# Designing a minibinder against a bacterial immunity protein

The starting design is a 63-residue helical minibinder that lays its third helix against an immunity protein from Gammaproteobacteria.

Target sequence: MANMKEVIQNETLEDVLTVFALTSDYKQLDRLYTYSNFDVISSGELFAKYNELFHKGILEDKNGTVVKGTNWVAPKFVTDKKYGF

Starting design: SNLSLKEWSKILMKNDAKTVSEILEGMTDDEVTMLFAYMAPKGELSPEIRELFEKQKAAIAAR

Modelled complex:
């Protein structure tokens, strides 16, 4: 099974959050980045990018649930099925 | 195990909640995250199984 460390290390922060914020809450994402990419992405950078995706309409908060926003587009690693999905 | 996301999803869909709970308890945060991201958008999770995923995520977070 493909693993999150590989995804986090090889894909941009924006592309990872675009996909995985739909099924993982912010605390889970922060924990995964801490273990997988700590020396490259700080918690401040993670928080700033996370909020930017809502501002850009890529993500949307619907009654406490994160959903695809109107500007959501599948990242290339999804379209290419690079990790099996 | 080195099973694919598709193979794991089939296993979870074919087993009762007790067996699924035991399987998820043996998974890492990485594995739970990947498998949930695969299955949830496909509508492959009954409410009961979705709850088991959320319990395991919470258990991992509490460590």
């Amino acid at each position: 099974m493909a693993n999150m460390k590989e995804v986090i290390q090889n894909e941009t922060l924006e592309d990872v959050l675009t996909v995985f914020a739909l099924t993982s809450d912010y605390k889970q994402l922060d924990r995964l980045y801490t273990y997988s990419n700590f020396d490259v992405i700080s918690s401040g950078e993670l928080f700033a990018k996370y909020n930017e995706l809502f501002h850009k309409g890529i993500l949307e908060d619907k009654n406490g649930t994160v959903v695809k926003g109107t500007n959501w587009v599948a990242p290339k690693f999804v379209t290419d099925k690079k990790y099996g999905f | 195990s080195n099973l694919s996301l598709k193979e794991w999803s089939k296993i979870l869909m074919k087993n009762d909640a007790k067996t699924v709970s035991e399987i998820l308890e043996g998974m890492t945060d990485d594995e739970v995250t990947m498998l949930f991201a695969y299955m949830a958008p496909k509508g492959e999770l009954s409410p009961e199984i979705r709850e088991l995923f959320e319990k395991q995520k919470a258990a991992i977070a509490a460590r």

Binder helix 3 covers a largely hydrophobic surface that includes target Met4, Val7, Phe20, Leu32 and Phe85. Helix 1 meets target Met1, and helix 4 reaches the backbone of target Thr23. All structures and binding outcomes here are predictions, with no experimental measurements behind them. Each variant makes its swaps in the running best, initially the starting design.

## Helix 3 and its surroundings

Q: In binder helix 3, Asp29 forms a salt bridge with target Arg31 and touches target Leu32, while Ala37 rests on target Phe20. What happens to affinity when Asp29Phe and Ala37Leu are introduced?

A: Predicted affinity falls. No reliable pose emerges, but the lost charge pair or crowding at target Phe20 could be responsible.

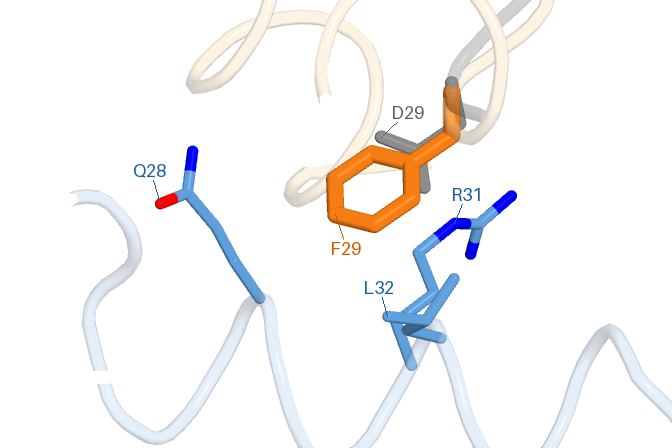
Asp29Phe beside target Gln28, Arg31 and Leu32, with the old side chain gray, the new one orange and target residues blue. In every panel, a dashed line is a polar contact in that particular model; only those that persist from model to model count as bonds in the text.

Q: Binder Trp8 in helix 1 and Glu31 in helix 3 both touch target Met1. Does the Trp8Lys, Glu31Leu variant bind less well than the running best?

A: Yes, less well in the prediction. Its placement is uncertain; removing the broad indole ring may leave target Met1 poorly covered.

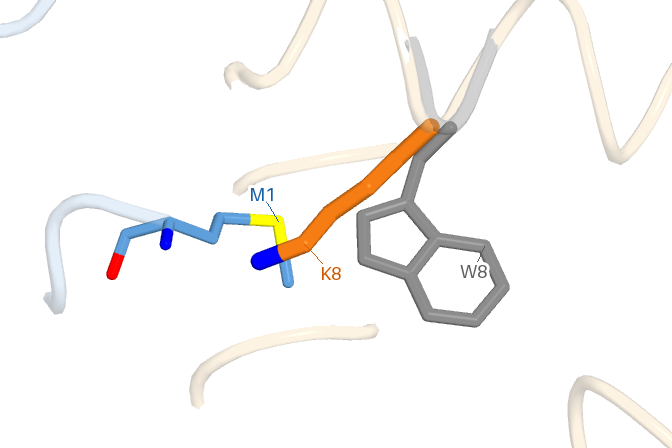
Trp8Lys near target Met1, laid onto the earlier pose.

Q: Binder Asp29 pairs with target Arg31, Asp30 touches target Met4, and Lys57 in helix 4 hydrogen-bonds to the backbone of target Thr23. Is the Asp29Glu, Asp30Tyr, Lys57His variant predicted to be an improvement?

A: No, a step backward, with no dependable pose. Tyrosine may be too bulky, or histidine too short to reach the backbone.

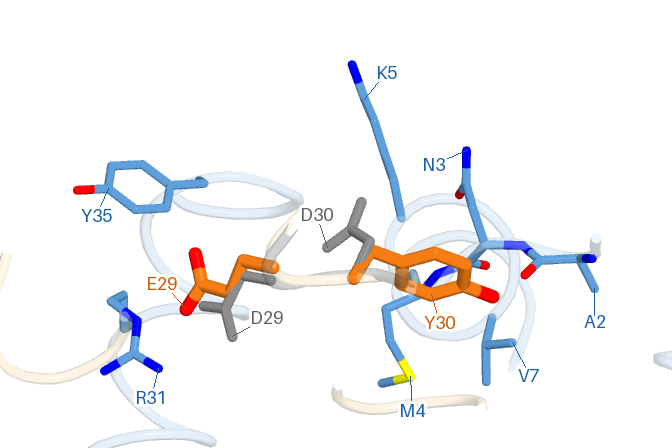
Asp30Tyr and Asp29Glu on the earlier pose, near target Met4, Arg31 and Tyr35.

Q: Binder Asn2, in the opening loop, grazes target Met1; Ser9 in helix 1 and Leu52 in helix 4 make no lasting contact. Do Asn2Glu, Ser9Ala and Leu52Asn disrupt association?

A: No, predicted association is promoted, and all three are carried forward. None of the new residues holds onto the target. Elsewhere, binder Met27 now meets target Met1 and binder Lys57 and Ile60 engage target Gln28, while binder Asp29 loses its salt bridge and packing. The benefit seems indirect and cannot be assigned to one swap.

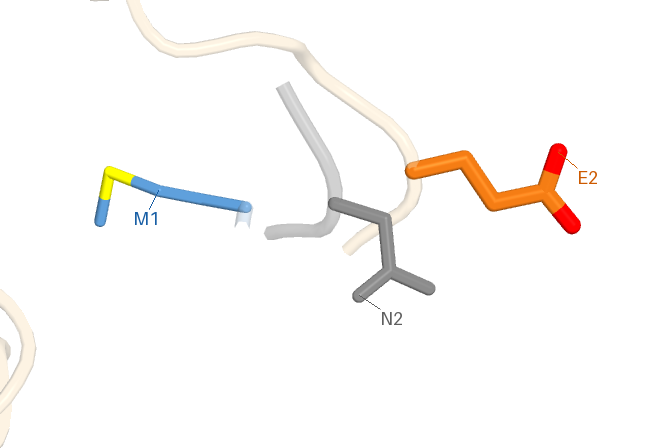
Asn2Glu near target Met1.

## The hydrophobic face and the target's chain ends

Q: Binder Leu5 in helix 1 touches target Met1, Gly84 and Phe85, and binder Tyr38 in helix 3 shares that phenylalanine. Would Leu5Phe with Tyr38Phe be a gain or a loss for binding?

A: A large predicted loss, leaving the pose unresolved. A ring may fit poorly between the target's chain ends, or the tyrosine hydroxyl may matter.

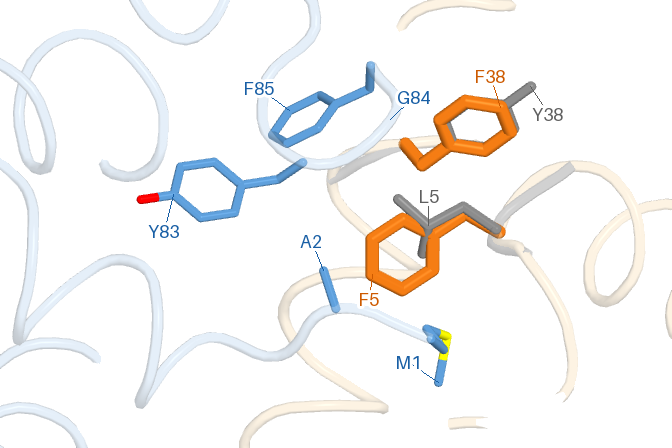
Leu5Phe and Tyr38Phe on the earlier pose, near target Met1, Gly84 and Phe85.

Q: Binder loop residue Met27 touches target Met1, and Thr33 in helix 3 lies against target Met4 and Leu32. What happens to affinity with Met27Glu and Thr33Met?

A: Computed affinity falls sharply, and no clear pose remains. Glutamate puts charge beside a nonpolar side chain, and methionine may be the wrong shape.

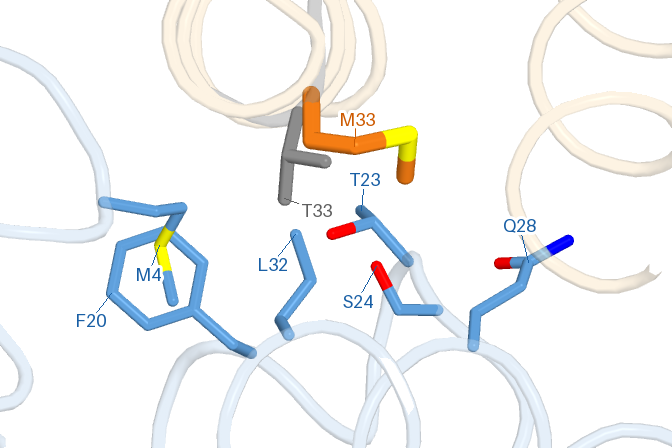
Thr33Met on the earlier pose, near target Met4, Phe20 and Leu32.

Q: Binder Thr33 carries a hydroxyl into its contact with target Met4 and Leu32. Does the Thr33Ile variant bind less well than the running best?

A: No, it is predicted to bind far better and becomes the running best. Isoleucine keeps both partners, though binder Ile60 leaves target Leu32. Retaining threonine's beta branch while shedding the hydroxyl probably suits this oily surface.

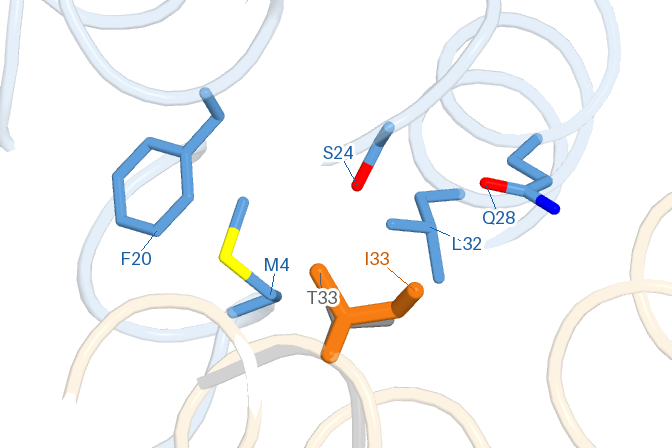
Thr33Ile among target Met4, Phe20, Gln28 and Leu32.

Q: Binder loop residue Leu3 shares a backbone hydrogen bond with target Met1, which binder Leu35 in helix 3 also touches. Is the Leu3Pro, Leu35Ile variant predicted to be an improvement?

A: No, a long step backward. Binder Ile35 still touches target Met1, but binder Pro3 only brushes it, and binder Asp30 loses its backbone bond to target Met4. Proline, rigid and lacking an amide hydrogen, may upset backbone pairing despite added contacts at binder Ile33.

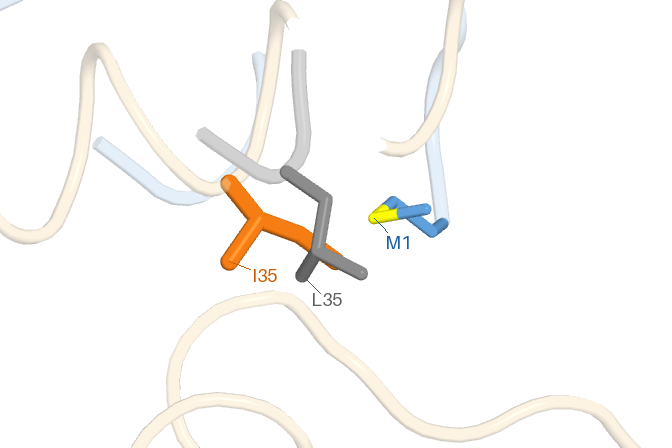
Leu35Ile beside target Met1.

Q: Binder loop residue Thr28 has no stable target partner, while Ile33 presses on target Met4 and Leu32. Do Thr28Ser and Ile33Met disrupt association?

A: Yes, modelled association is badly disrupted, with no trustworthy pose. Both methionine variants at position 33 fare poorly, suggesting a preference for branching, though neither isolates the swap.

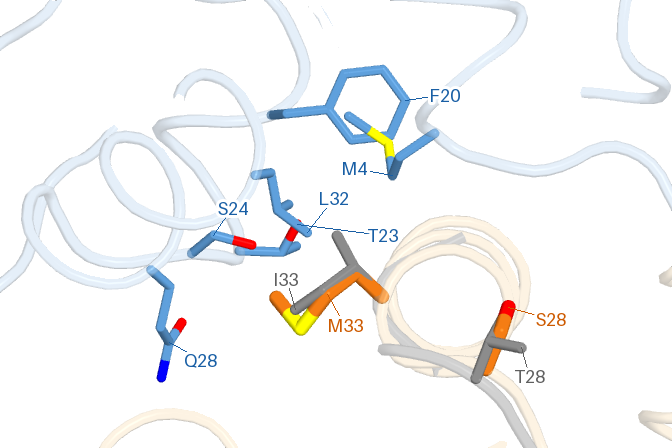
Ile33Met and Thr28Ser on the earlier pose, with target Met4, Phe20 and Leu32.

## Along helix 3

Q: Binder Phe36 leans on target Thr23. Would Phe36Tyr be a gain or a loss for binding?

A: A large predicted loss. The added hydroxyl may be hard to accommodate, but there is no settled pose to show why.

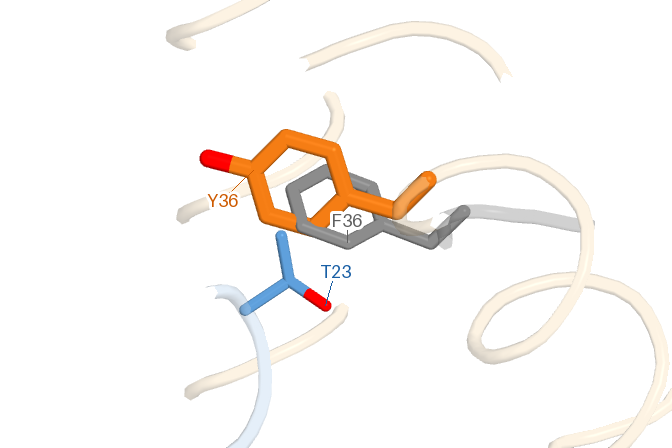
Phe36Tyr beside target Thr23.

Q: Binder Asp29 skims target Leu32 and Tyr35. Binder Asp30 touches target Asn3, Met4 and Lys5, sharing a backbone bond with the methionine. What happens to affinity with Asp29Leu and Asp30Leu?

A: Predicted affinity falls steeply. Binder Leu29 meets target Arg31, Leu32 and Tyr35, and binder Leu30 adds target Val7, Ile8 and Leu32. However, the backbone bond disappears, and binder Ile33 and Met34 lose contacts near the target's N-terminus. The new packing seems to displace a better arrangement.

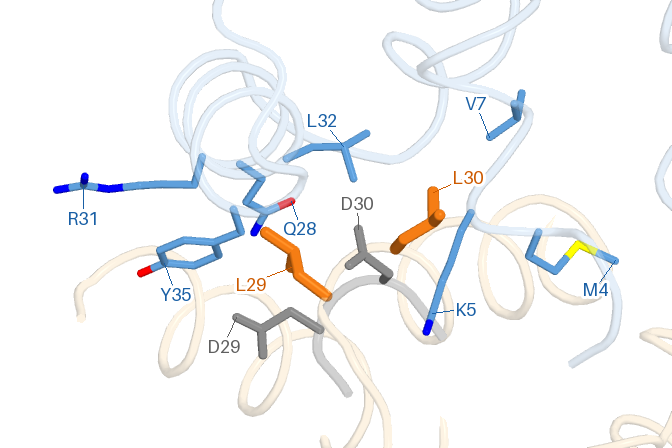
Asp30Leu and Asp29Leu near target Met4, Val7, Arg31, Leu32 and Tyr35.

Q: Binder Met34 nestles among target Ala2, Asn3, Met4, Val7, Phe20 and Phe85; binder Lys57 hydrogen-bonds with target Thr23 and Gln28. Does the Met34Ile, Lys57Leu variant bind less well?

A: Yes, far less well by prediction, and it cannot be placed reliably. Isoleucine may lack methionine's reach, and leucine's side chain cannot donate a hydrogen bond.

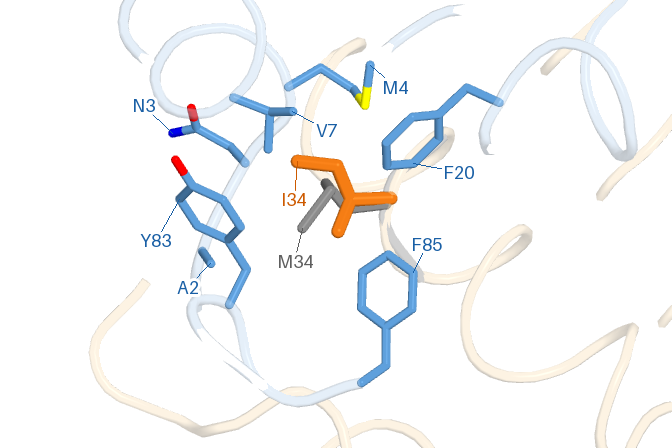
Met34Ile on the earlier pose, among target Met4, Val7, Phe20 and Phe85.

Q: Binder Met34 and Lys57 hold those same contacts, while Pro41 in helix 3 grazes target Thr23. Is the Met34His, Pro41Asn, Lys57Glu variant predicted to be an improvement?

A: No, a major step backward, without a convincing pose. Plausible costs are a polar ring in a hydrophobic pocket and the loss of lysine's donor group.

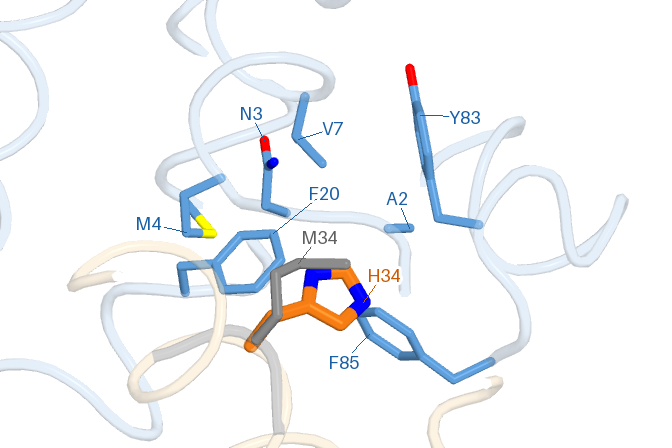
Met34His on the earlier pose, among target Met4, Val7, Phe20 and Phe85.

## The rim and the central patch

Q: Binder Leu3 pairs its backbone with target Met1, and binder Leu5 touches target Met1 and Phe85. Do Leu3Arg and Leu5Phe disrupt association?

A: Yes, predicted association is severely disrupted, and the pose is uncertain. Both variants containing Leu5Phe do badly, hinting at crowding, although each has another swap.

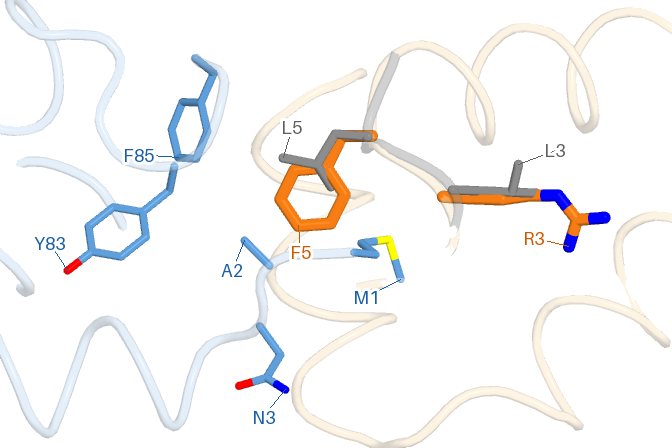
Leu5Phe and Leu3Arg on the earlier pose, near target Met1 and Phe85.

Q: Binder Ile33 contacts target Met4 and Leu32, and the binder's terminal Arg63 makes a backbone hydrogen bond to target Arg31. Would Ile33Gln with Arg63Glu be a gain or a loss?

A: A large computed loss, with no firm placement. A polar amide probably suits the oily patch poorly, though the charge reversal may contribute.

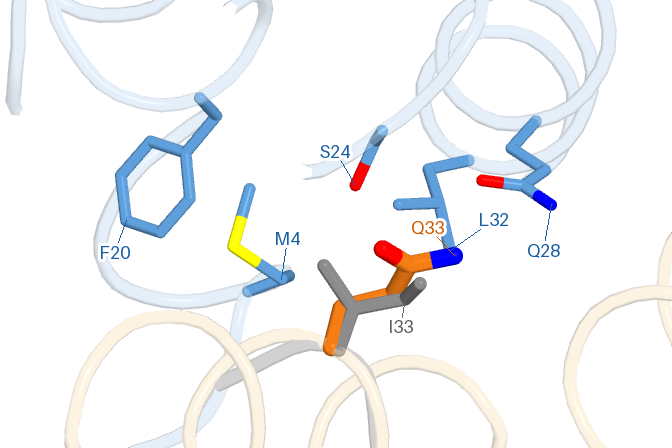
Ile33Gln on the earlier pose, near target Met4, Phe20 and Leu32.

Q: Binder Ala40 in helix 3 makes no persistent target contact. What happens to affinity when Ala40Asn is introduced?

A: Predicted affinity falls sharply. No reliable contacts explain this; asparagine's weaker tendency to form helices is one possible cost in this sequence.

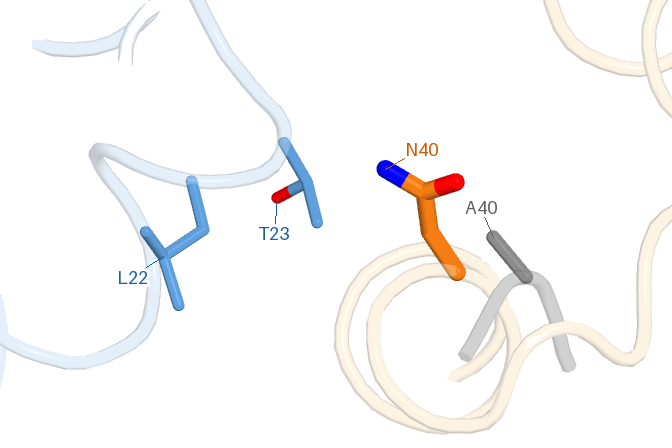
Ala40Asn near target Leu22 and Thr23.

Q: Binder Leu5 touches target Met1 and Phe85, and binder Asp30 lies along target Asn3, Met4 and Lys5. Does the Leu5Ile, Asp30Met variant bind less well?

A: Yes, far less well in the model. Binder Ile5 trades target Phe85 for Gly84. Binder Met30 reaches target Leu32 but gives up target Asn3 and the backbone bond to target Met4. As with leucine, nonpolar bulk at position 30 may be a poor exchange for aspartate's fit.

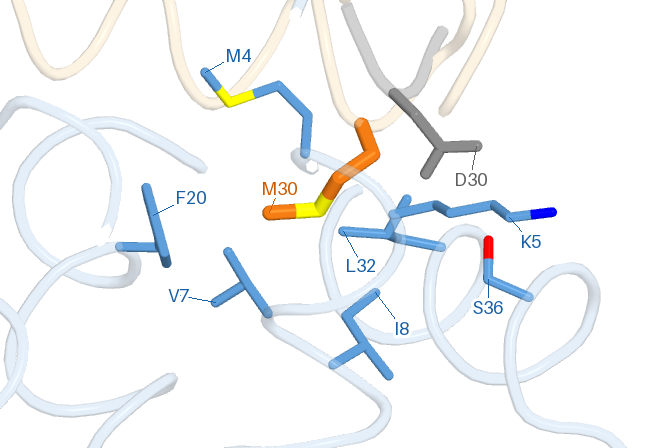
Asp30Met near target Met4, Lys5 and Leu32.

Q: In binder helix 3, Ala40 has no regular target partner and Pro41 only brushes target Thr23. Is the Ala40Asn, Pro41Ile variant predicted to be an improvement?

A: Yes, a large improvement, and both swaps are carried forward. Binder Asn40 meets target Thr23, and binder Ile41 reaches target Val19 and Trp72. Binder Ile33 gains target Phe20, binder Asp30 now bonds to the target Met4 backbone through its side chain, and binder Leu3 and Met27 loosen from target Met1.

Since Ala40Asn alone does badly, Pro41Ile makes the difference, probably by covering new hydrophobic surface and regularizing the helix. Whether asparagine helps beside isoleucine is untested.

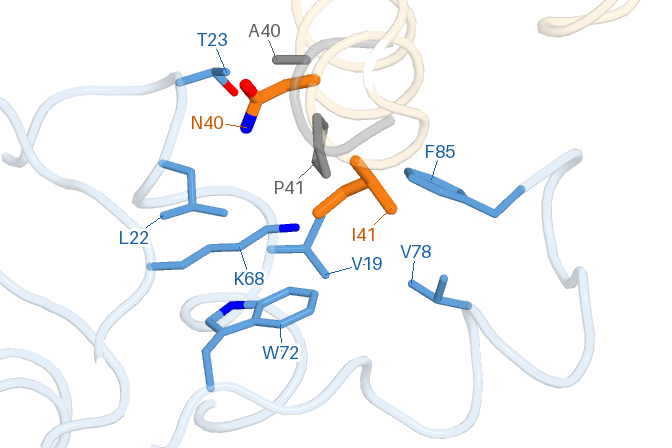
Pro41Ile and Ala40Asn near target Val19, Thr23 and Trp72, with the old binder laid onto the new pose.

Q: Binder Leu3 now grazes target Met1, while binder Ile33 contacts target Met4, Phe20, Gln28 and Leu32. Do Leu3Met and Ile33Phe disrupt association?

A: Yes, predicted association is disrupted. Binder Met3 remains peripheral, Phe33 misses target Phe20, and binder Asp30 loses its hydrogen bond. The ring may be too large to seat as isoleucine does.

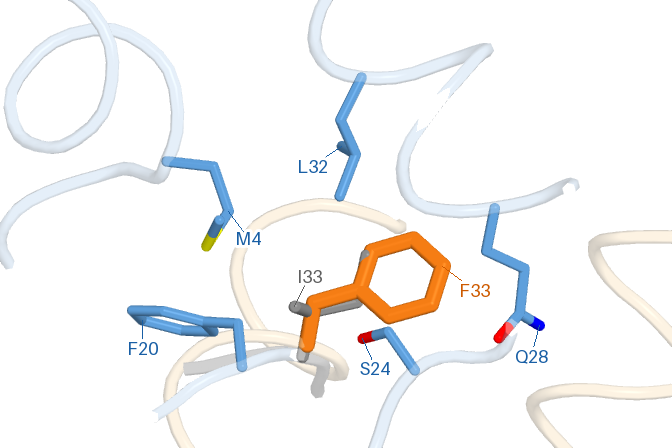
Ile33Phe among target Met4, Phe20, Gln28 and Leu32.

## The whole interface

The best design carries Asn2Glu, Ser9Ala, Thr33Ile, Ala40Asn, Pro41Ile and Leu52Asn. Its interface is confidently modelled, and it is predicted to bind far better than the start.

Final design: SELSLKEWAKILMKNDAKTVSEILEGMTDDEVIMLFAYMNIKGELSPEIRENFEKQKAAIAAR

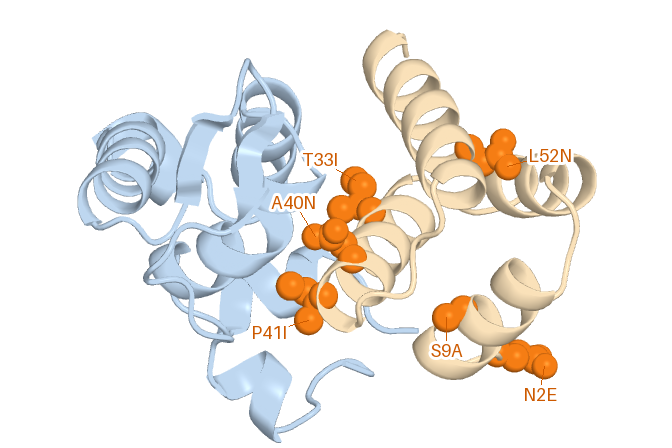
The final complex, with the target pale blue, the binder pale orange and side chains that differ from the start as orange spheres.

The predictions favor a closely fitted hydrophobic face on binder helix 3. This means isoleucine at 33 against target Met4, Phe20 and Leu32, flexible methionine at 34 among target Met4, Val7, Phe20 and Phe85, and isoleucine at 41, tested with asparagine at 40, against target Val19 and Trp72.

Around that face, the favored binder keeps Leu5 and Trp8 on target Met1, Phe36 on target Thr23 and small Ala37 on target Phe20. Binder Asp30 and Lys57 supply hydrogen bonds to the target backbone, whereas the starting salt bridge appears dispensable.

The predictions disfavor tyrosine at binder position 36, and asparagine at 40 while proline follows it. With less certainty, because the swaps come in combination, they also disfavor methionine, glutamine or phenylalanine at 33, bulky residues at 30, and replacing binder Leu5, Met34 or Lys57.